The target was TusB, a sulfurtransferase complex subunit from Gammaproteobacteria: MGALHIVSRGGFAPSSLATCLRFLHPGDVLLLVDAAVEAAVHGSPGARQLAALPAGVTVRVLVSSLLEAGSAGRRLIKGAEFVDFDGFVDLADACTTSVSWG

The starting binder was a nanobody: EVQLQASGGGFVQPGGSLRLSCAASGSTSGVYLIGWFRQAPGKEREFVSAISLSSSGTSYYADSVKGRFTISRDNSKNTVYLQMNSLRAEDTATYYCAPFRVGGGASYYDYWGQGTQVTVSS

Structure prediction before any mutation:
């Protein structure tokens, strides 16, 4: 029931992901879309940023973005789960607010 | 738990066509999409195509196969098909189908079952 944080850019410091991480609270959902989905790939540079993720934050990755980025089929970091577009809509409805980063 | 079985591979000349089948058994509850992947010897597995199991039925294609391959679904047979036209030598690979499911991610590719071999001889 926390806030939905939508990150759409990967990137360089200071990155949208790095900025977003400073505002996360337990119960929030981090949704990775577009270029940001690479941060969910095990061993990627962005995955190291997610090591600072607060306990109780849920990570979701938009499958269509993984497919478009060519990262589908690669191992994801522990705890990251797929959502499709309908699942994204469900998250937006269930969360108290939404914040876009990037 | 869903189980997927890929079939329909074979030998084909360049420019030819094949149709692969991915038959689903068990429950598809919690499965977002069924996807096709391929792997040639010595190469990483790569995405080929996927189709959403939602009412939208949205289809996805890797750039290398757009315009040549078509993914479709027959709900009455619980089967996803990959129609491959205008085949090229670089399409030679073992083809696998796999689910994108709720709770998937970290262990997504741990179990893909057996694939079906497609060989395009030049």
């Amino acid at each position: 029931m926390g806030a939905l944080h939508i990150v759409s850019r990967g990137g360089f410091a200071p990155s949208s992901l790095a900025t977003c991480l400073r505002f996360l609270h337990p119960g929030d959902v981090l949704l990775l879309v577009d270029a940001a989905v690479e941060a969910a790939v095990h061993g990627s540079p962005g995955a190291r940023q997610l090591a600072a993720l607060p306990a109780g934050v849920t990570v979701r990755v938009l499958v269509s973005s993984l497919l478009e980025a060519g990262s589908a089929g690669r191992r994801l970091i522990k705890g990251a789960e797929f959502v499709d577009f309908d699942g994204f809509v469900d998250l937006a409805d269930a969360c108290t607010t939404s914040v876009s980063w990037g | 738990e869903v189980q997927l079985q890929a079939s329909g591979g074979g030998f084909v000349q360049p420019g030819g066509s094949l149709r692969l089948s991915c038959a689903a058994s068990g429950s598809t509850s919690g499965v977002y999409l069924i996807g096709w992947f391929r792997q040639a010897p010595g190469k990483e597995r790569e995405f080929v195509s996927a189709i959403s199991l939602s009412s939208s039925g949205t289809s996805y294609y890797a750039d290398s196969v757009k315009g040549r391959f078509t993914i479709s679904r027959d709900n009455s047979k619980n089967t996803v098909y990959l129609q491959m036209n205008s085949l090229r030598a670089e399409d030679t690979a073992t083809y696998y189908c796999a689910p994108f499911r709720v709770g998937g991610g970290a262990s997504y590719y741990d179990y893909w079952g057996q694939g079906t071999q497609v060989t395009v001889s030049s």

The site comprised a helical stretch of TusB from V63 to E68, a loop that included A72 to L76 and A80, and a strand from E81 to V83 followed by D84. The nanobody met the helix through CDR1, CDR2 and framework residues, while CDR3 reached across helix, loop and strand. Numbering is sequential along each chain, rather than by an antibody scheme, and every residue mentioned between 63 and 84 belongs to the target. All structures and binding effects here were computed, not measured. Each variant was built on, and compared with, the parent sequence, meaning the best design up to that point.

The first variant was A50P/S107H/D110L. In CDR2, A50 lay against target L67, while in CDR3, S107 grazed R75 and D110 formed a salt bridge with it. With these edits in place, predicted binding fell steeply, and the parent sequence was kept. The variant could not be placed reliably on the target. Losing the charge pair may have contributed, but the three effects could not be separated.

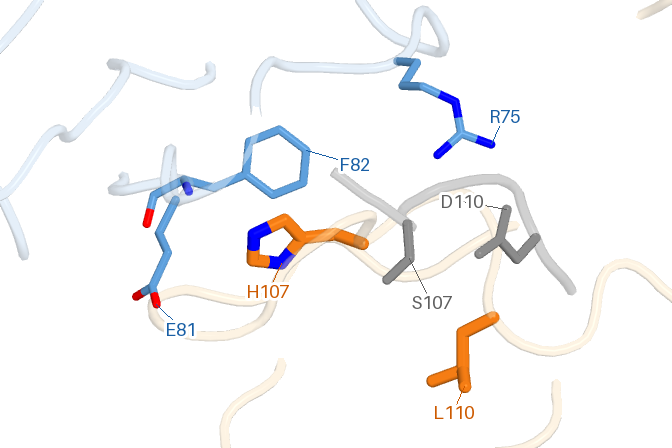
S107H and D110L overlaid on the parent's pose near target R75, E81 and F82, with old side chains gray, new ones orange and target residues blue. Here and below, any dashes link polar atoms that lie close in one sampled model; a bond that most other predictions lack is treated as absent in the text.

G30N/L33A/R101K changed two CDR1 positions and one in CDR3. G30 had no lasting target contact, L33 rested on V63, and R101 brushed F82. The combination was predicted to be strongly favorable and became the parent sequence. N30 remained uninvolved, K101 still brushed F82, and A33 only grazed L67. The main change was next door, where binder Y32 left V83 and gained V63, S64 and L67. A smaller residue 33 may have let that ring settle on the helix, though no edit was tested alone.

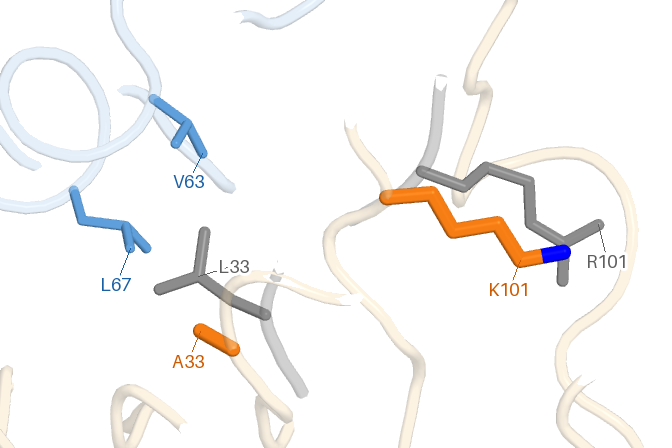
L33A and R101K with target V63 and L67.

In S54D/F100Y, the original CDR2 serine made no regular contact, whereas F100 of CDR3 sat among target V63, L67, A72 and F82. The prediction classed the pair as affinity-enhancing, and both edits were carried forward. D54 did not engage the target. Y100 kept V63, L67 and F82 and added a hydrogen bond to the A72 backbone. Tyrosine plausibly suited a hydrophobic patch with a polar rim, but that bond did not persist in later parent models, and D54 may have contributed.

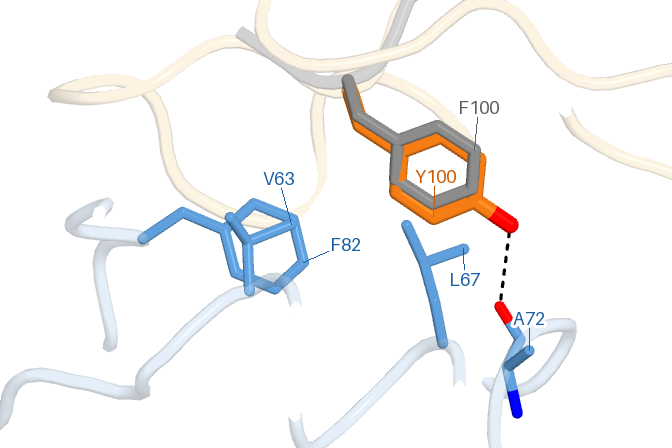
F100Y with target V63, L67, A72 and F82.

G105Y put a large ring on a CDR3 glycine that lightly touched target A80 and E81. This variant was computed to be about as strong a binder as the parent sequence, which was retained. Y105 leaned on G79, while binder Y108 lost contact with R74. There was apparently room for a ring here, but little to gain from it.

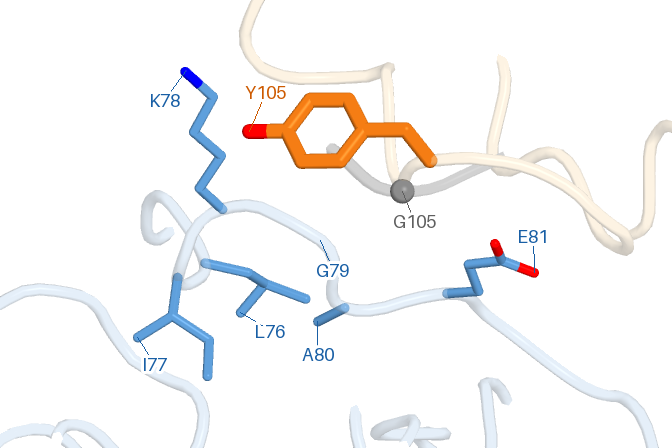
G105Y beside target L76 to E81.

A106D altered the adjacent CDR3 residue, an alanine in glancing contact with target L76 and A80. The binder with this edit was expected to bind more tightly, and it became the parent sequence. D106 lay against R75 and L76 and hydrogen-bonded to the L76 backbone, while binder G104 gained a backbone bond to F82. A short carboxylate can accept a hydrogen bond from a backbone amide, which probably anchored CDR3 here. The nearby arginine may have helped, although no salt bridge was seen.

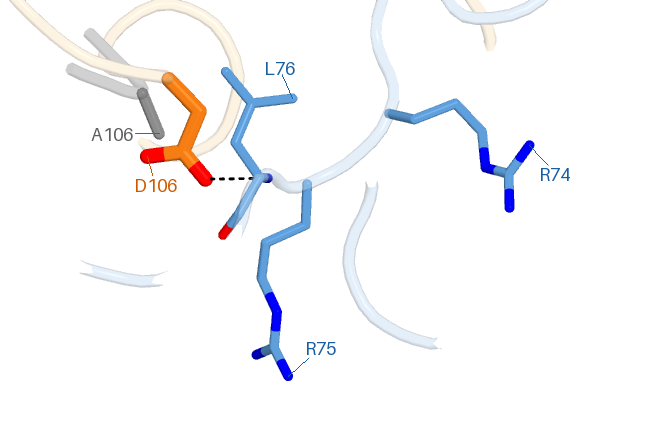
A106D with target R74, R75 and L76.

G105L/D106F replaced both that aspartate, with its hold on R75 and L76, and the glycine skimming A80, E81 and F82. Predicted binding dropped sharply, and neither edit was kept. L105 met G79, A80 and E81, and F106 moved to F82. The L76 hydrogen bond disappeared, as did one from binder Y108 to the R74 backbone. The added hydrophobic contact seemingly could not replace polar anchoring to the target loop.

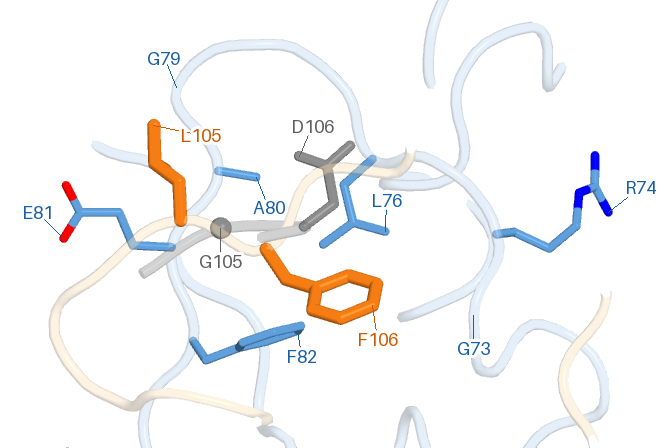
G105L and D106F with target G73, R74, L76 and G79 to F82.

G103V changed a CDR3 glycine whose backbone was hydrogen-bonded to that of target F82. The edit was modelled as unfavorable and was set aside. V103 had no stable contact, and neighboring G104 lost its own bond to F82. Glycine permits backbone angles that other residues resist, so a side chain here probably disturbed the fit along the strand.

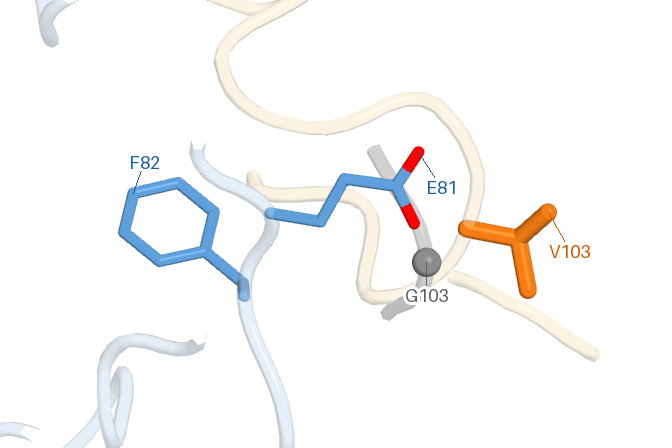
G103V with target E81 and F82.

Y109F removed the hydroxyl from a CDR3 tyrosine resting against target R75. It was predicted to reduce affinity, so the tyrosine stayed. F109 spread over G73, R74 and R75, but binder D106 lost R75 and L76, including its hydrogen bond. Disturbing that anchor may have been the cost, although the contacts did not reveal why the hydroxyl mattered.

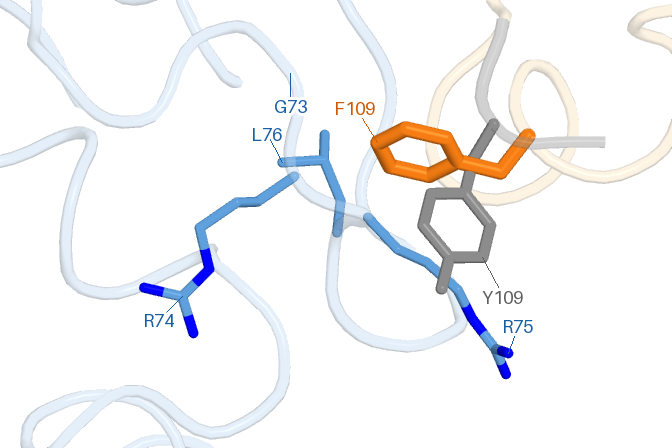
Y109F with target G73 to L76.

Y32F/G103L/D106G touched all three parts of the site. Binder Y32 covered V63, S64, L67 and D84, G103 bonded to the F82 backbone, and D106 held R75 and L76. The variant was a weaker predicted binder than the parent sequence and was dropped. F32 kept the same partners, and L103 preserved its backbone bond while reaching V83. However, G104 lost its bond to F82 and G106 made no lasting contact, which suggested that the cost lay in CDR3.

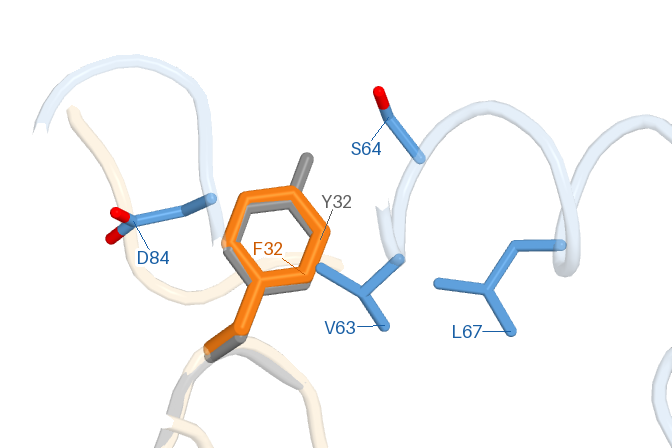
Y32F with target V63, S64, L67 and D84.

V102F enlarged a CDR3 valine that sat against target D84. The resulting binder was expected to bind far less tightly, and the edit was discarded. F102 only grazed F82, G103 lost its backbone bond, and binder Y32 slipped off S64 and L67. The ring was probably too bulky for this position, unsettling contacts with both strand and helix.

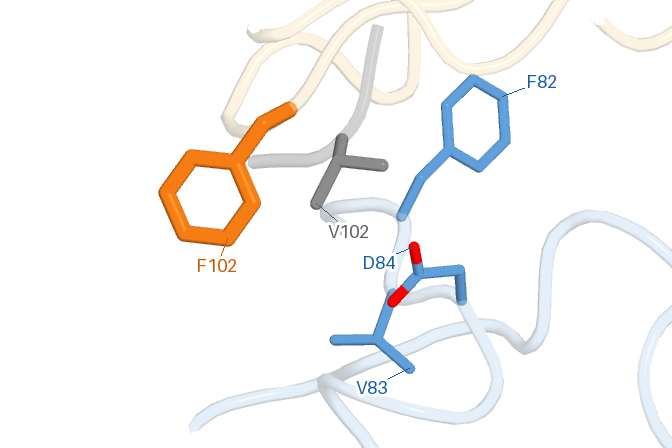
V102F with target F82, V83 and D84.

Y100E exchanged the ring lying among target V63, L67 and F82 for an acidic side chain. With it in place, computed binding fell a long way, and the parent sequence stood. E100 retained only L67, while D106 and Y108 lost their hydrogen bonds to the target loop. A carboxylate is costly to strip of water and covers little nonpolar surface, which likely made it a poor match for this patch.

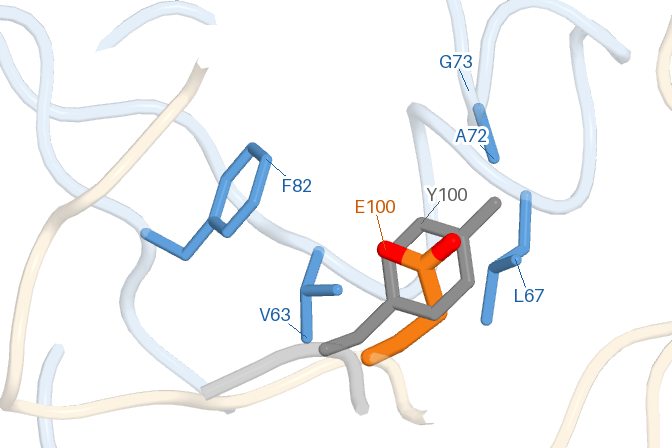
Y100E with target V63, L67, A72, G73 and F82.

In the parent of A50P/Y100F/Y108M, A50 just reached target L67, Y100 occupied the hydrophobic patch, and Y108 lay on G73 and F82 while bonding to the R74 backbone. The set was unfavorable in the prediction and was not adopted. P50 met L67 more fully, and F100 covered the patch along with A72. M108 kept only F82, however, and D106 shifted from R75 and L76 to K78 and G79. Methionine lacks tyrosine's ring and hydroxyl, a plausible but unisolated cause of the loss.

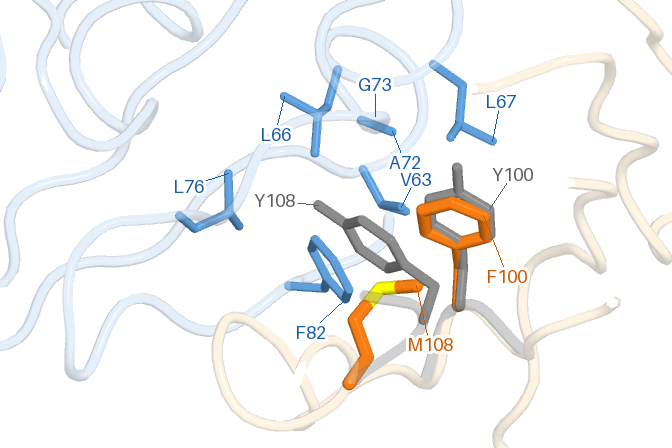
Y100F and Y108M with target V63, L66, L67, A72, G73, L76 and F82.

Y32D/Y100R/D106T put charges in place of the two tyrosines sharing target V63 and L67, and threonine in place of the aspartate bonded to L76. The prediction marked it as strongly affinity-reducing, leaving the parent sequence unchanged. No dependable binding arrangement emerged, so new contacts could not be read. Removing both rings from the hydrophobic surface was a reasonable suspect.

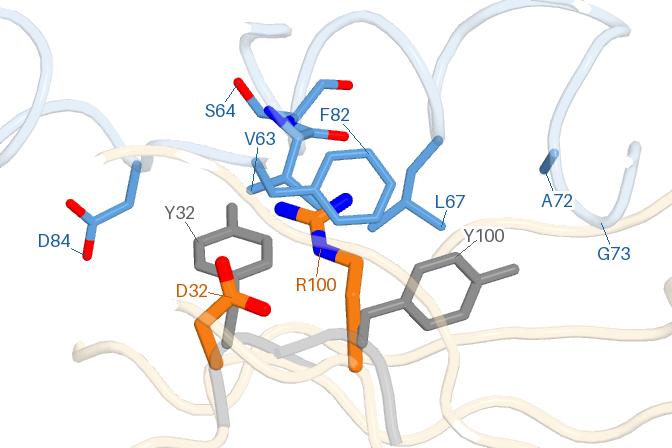
Y32D and Y100R overlaid on the parent's pose, with target V63, S64, L67, A72, G73, F82 and D84.

S29F/G103S paired an edit at a CDR1 serine that had no steady partner with another at the glycine bonded to target F82. This variant was modelled as a weaker binder and went no further. F29 found no partner either. S103 kept its backbone bond, but G104 lost its own, just as it had with valine or leucine at 103. Even a small side chain seemed to disturb this stretch, though an effect of F29 could not be excluded.

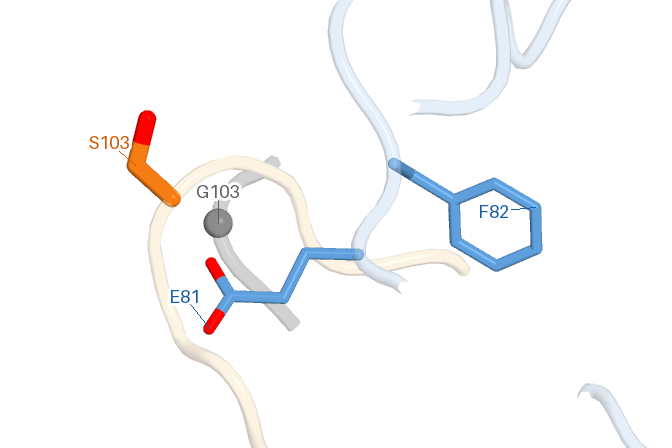
G103S with target E81 and F82.

G105L/Y108L placed leucines at the glycine skimming target A80 to F82 and at the tyrosine engaging G73, R74 and F82. This binder was expected to hold the target much more weakly, and it was not pursued. L105 merely brushed E81, L108 had no persistent contact, and the hydrogen bonds from G104 and D106 were lost. As with the methionine variant, this suggested that Y108 helped brace CDR3, but neither replacement was made alone.

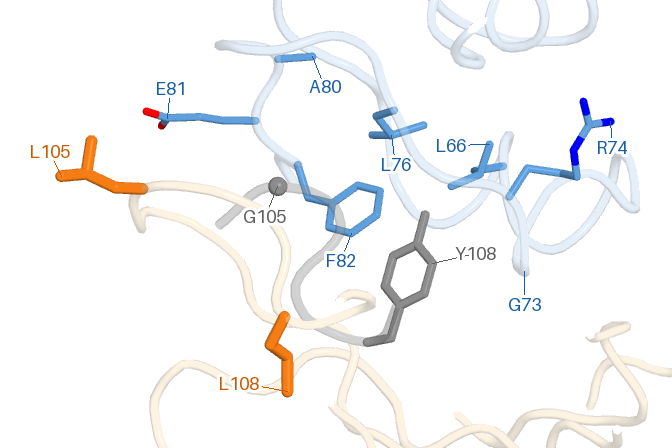
G105L and Y108L with target L66, G73, R74, L76 and A80 to F82.

Y32L swapped the CDR1 ring spanning target V63, S64, L67 and D84 for a branched aliphatic side chain. Predicted binding declined steeply, so Y32 remained. L32 kept V63 and D84 but traded S64 and L67 for F82 and V83, and both G103 and G104 lost their backbone bonds. Since phenylalanine had preserved the tyrosine's contacts, a flat ring probably mattered more than hydrophobicity alone.

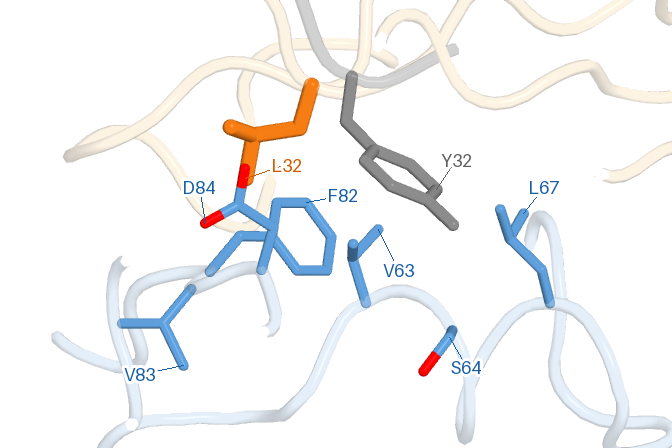
Y32L with target V63, S64, L67 and F82 to D84.

Y32R/V102L/Y109F altered that same ring, the valine beside target D84, and the tyrosine on R75. The combination was computed to be highly unfavorable and was rejected. The modelling gave no trustworthy placement of the binder. Each position had already proved sensitive to a single edit, so the loss could not be assigned to any one of them.

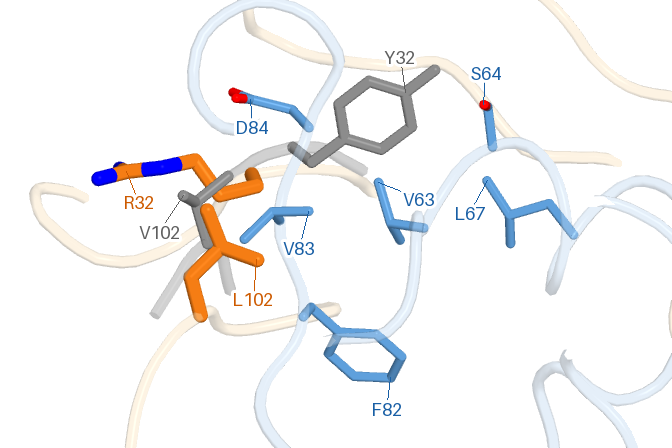
Y32R and V102L with target V63, S64, L67 and F82 to D84.

G105D introduced a negative charge at the glycine lightly touching target A80, E81 and F82. It was classed as affinity-reducing in the prediction, and the glycine was kept. D105 made the same faint contacts, so these did not explain the result. Because tyrosine had been tolerated here, repulsion from E81 was a likelier cause than size.

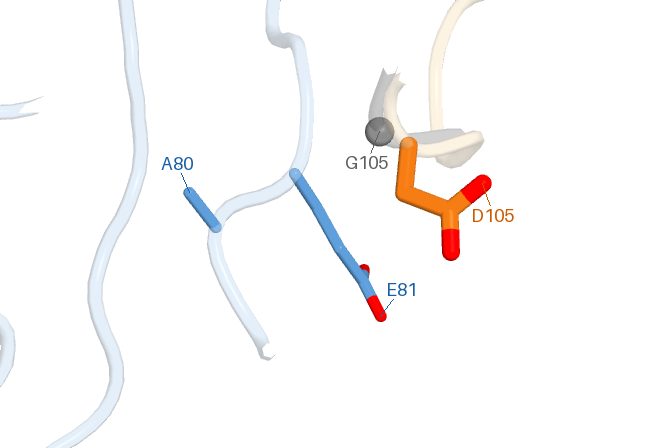
G105D with target A80 and E81.

The best design overall carried G30N/L33A/S54D/F100Y/R101K/A106D. It was predicted to bind far better than the starting nanobody, with a confidently modelled interface.

Its sequence was: EVQLQASGGGFVQPGGSLRLSCAASGSTSNVYAIGWFRQAPGKEREFVSAISLDSSGTSYYADSVKGRFTISRDNSKNTVYLQMNSLRAEDTATYYCAPYKVGGGDSYYDYWGQGTQVTVSS

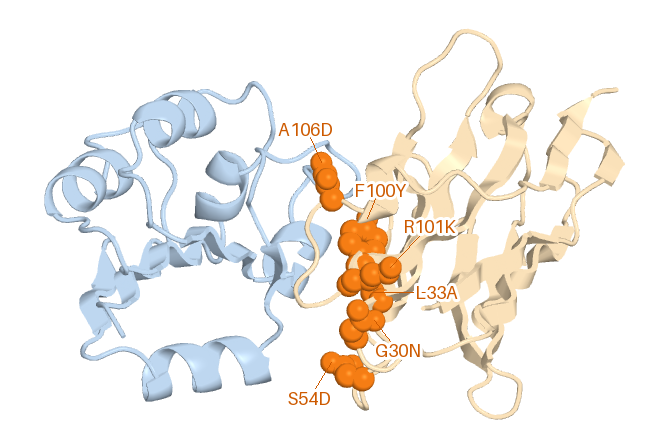
The whole final complex, with the target pale blue, the binder pale orange and side chains that differ from the start as orange spheres.

Across the site, the predictions favored aromatic rings at binder positions 32 and 100, with Y32 spanning target V63, S64, L67 and D84, and Y100 covering V63, L67 and F82. A small residue at 33 accompanied that arrangement, and framework F37, F47 and Y60 supplied flanking contacts. Along the target strand, they favored a compact valine at 102, followed by glycines at 103 and 104 bonding to the F82 backbone. At the target loop, they favored aspartate at 106 for the L76 backbone, tyrosine at 108 for G73, R74 and F82, and tyrosine at 109 against R75.

The changes to avoid, on the same predictions, were charged or aliphatic replacements for the rings, a bulky ring at 102, a side chain at 103, an acid at 105 near E81, and removal of the aspartate at 106. Extra hydrophobic contact generally did not compensate when CDR3 lost its hydrogen bonds to the target backbone.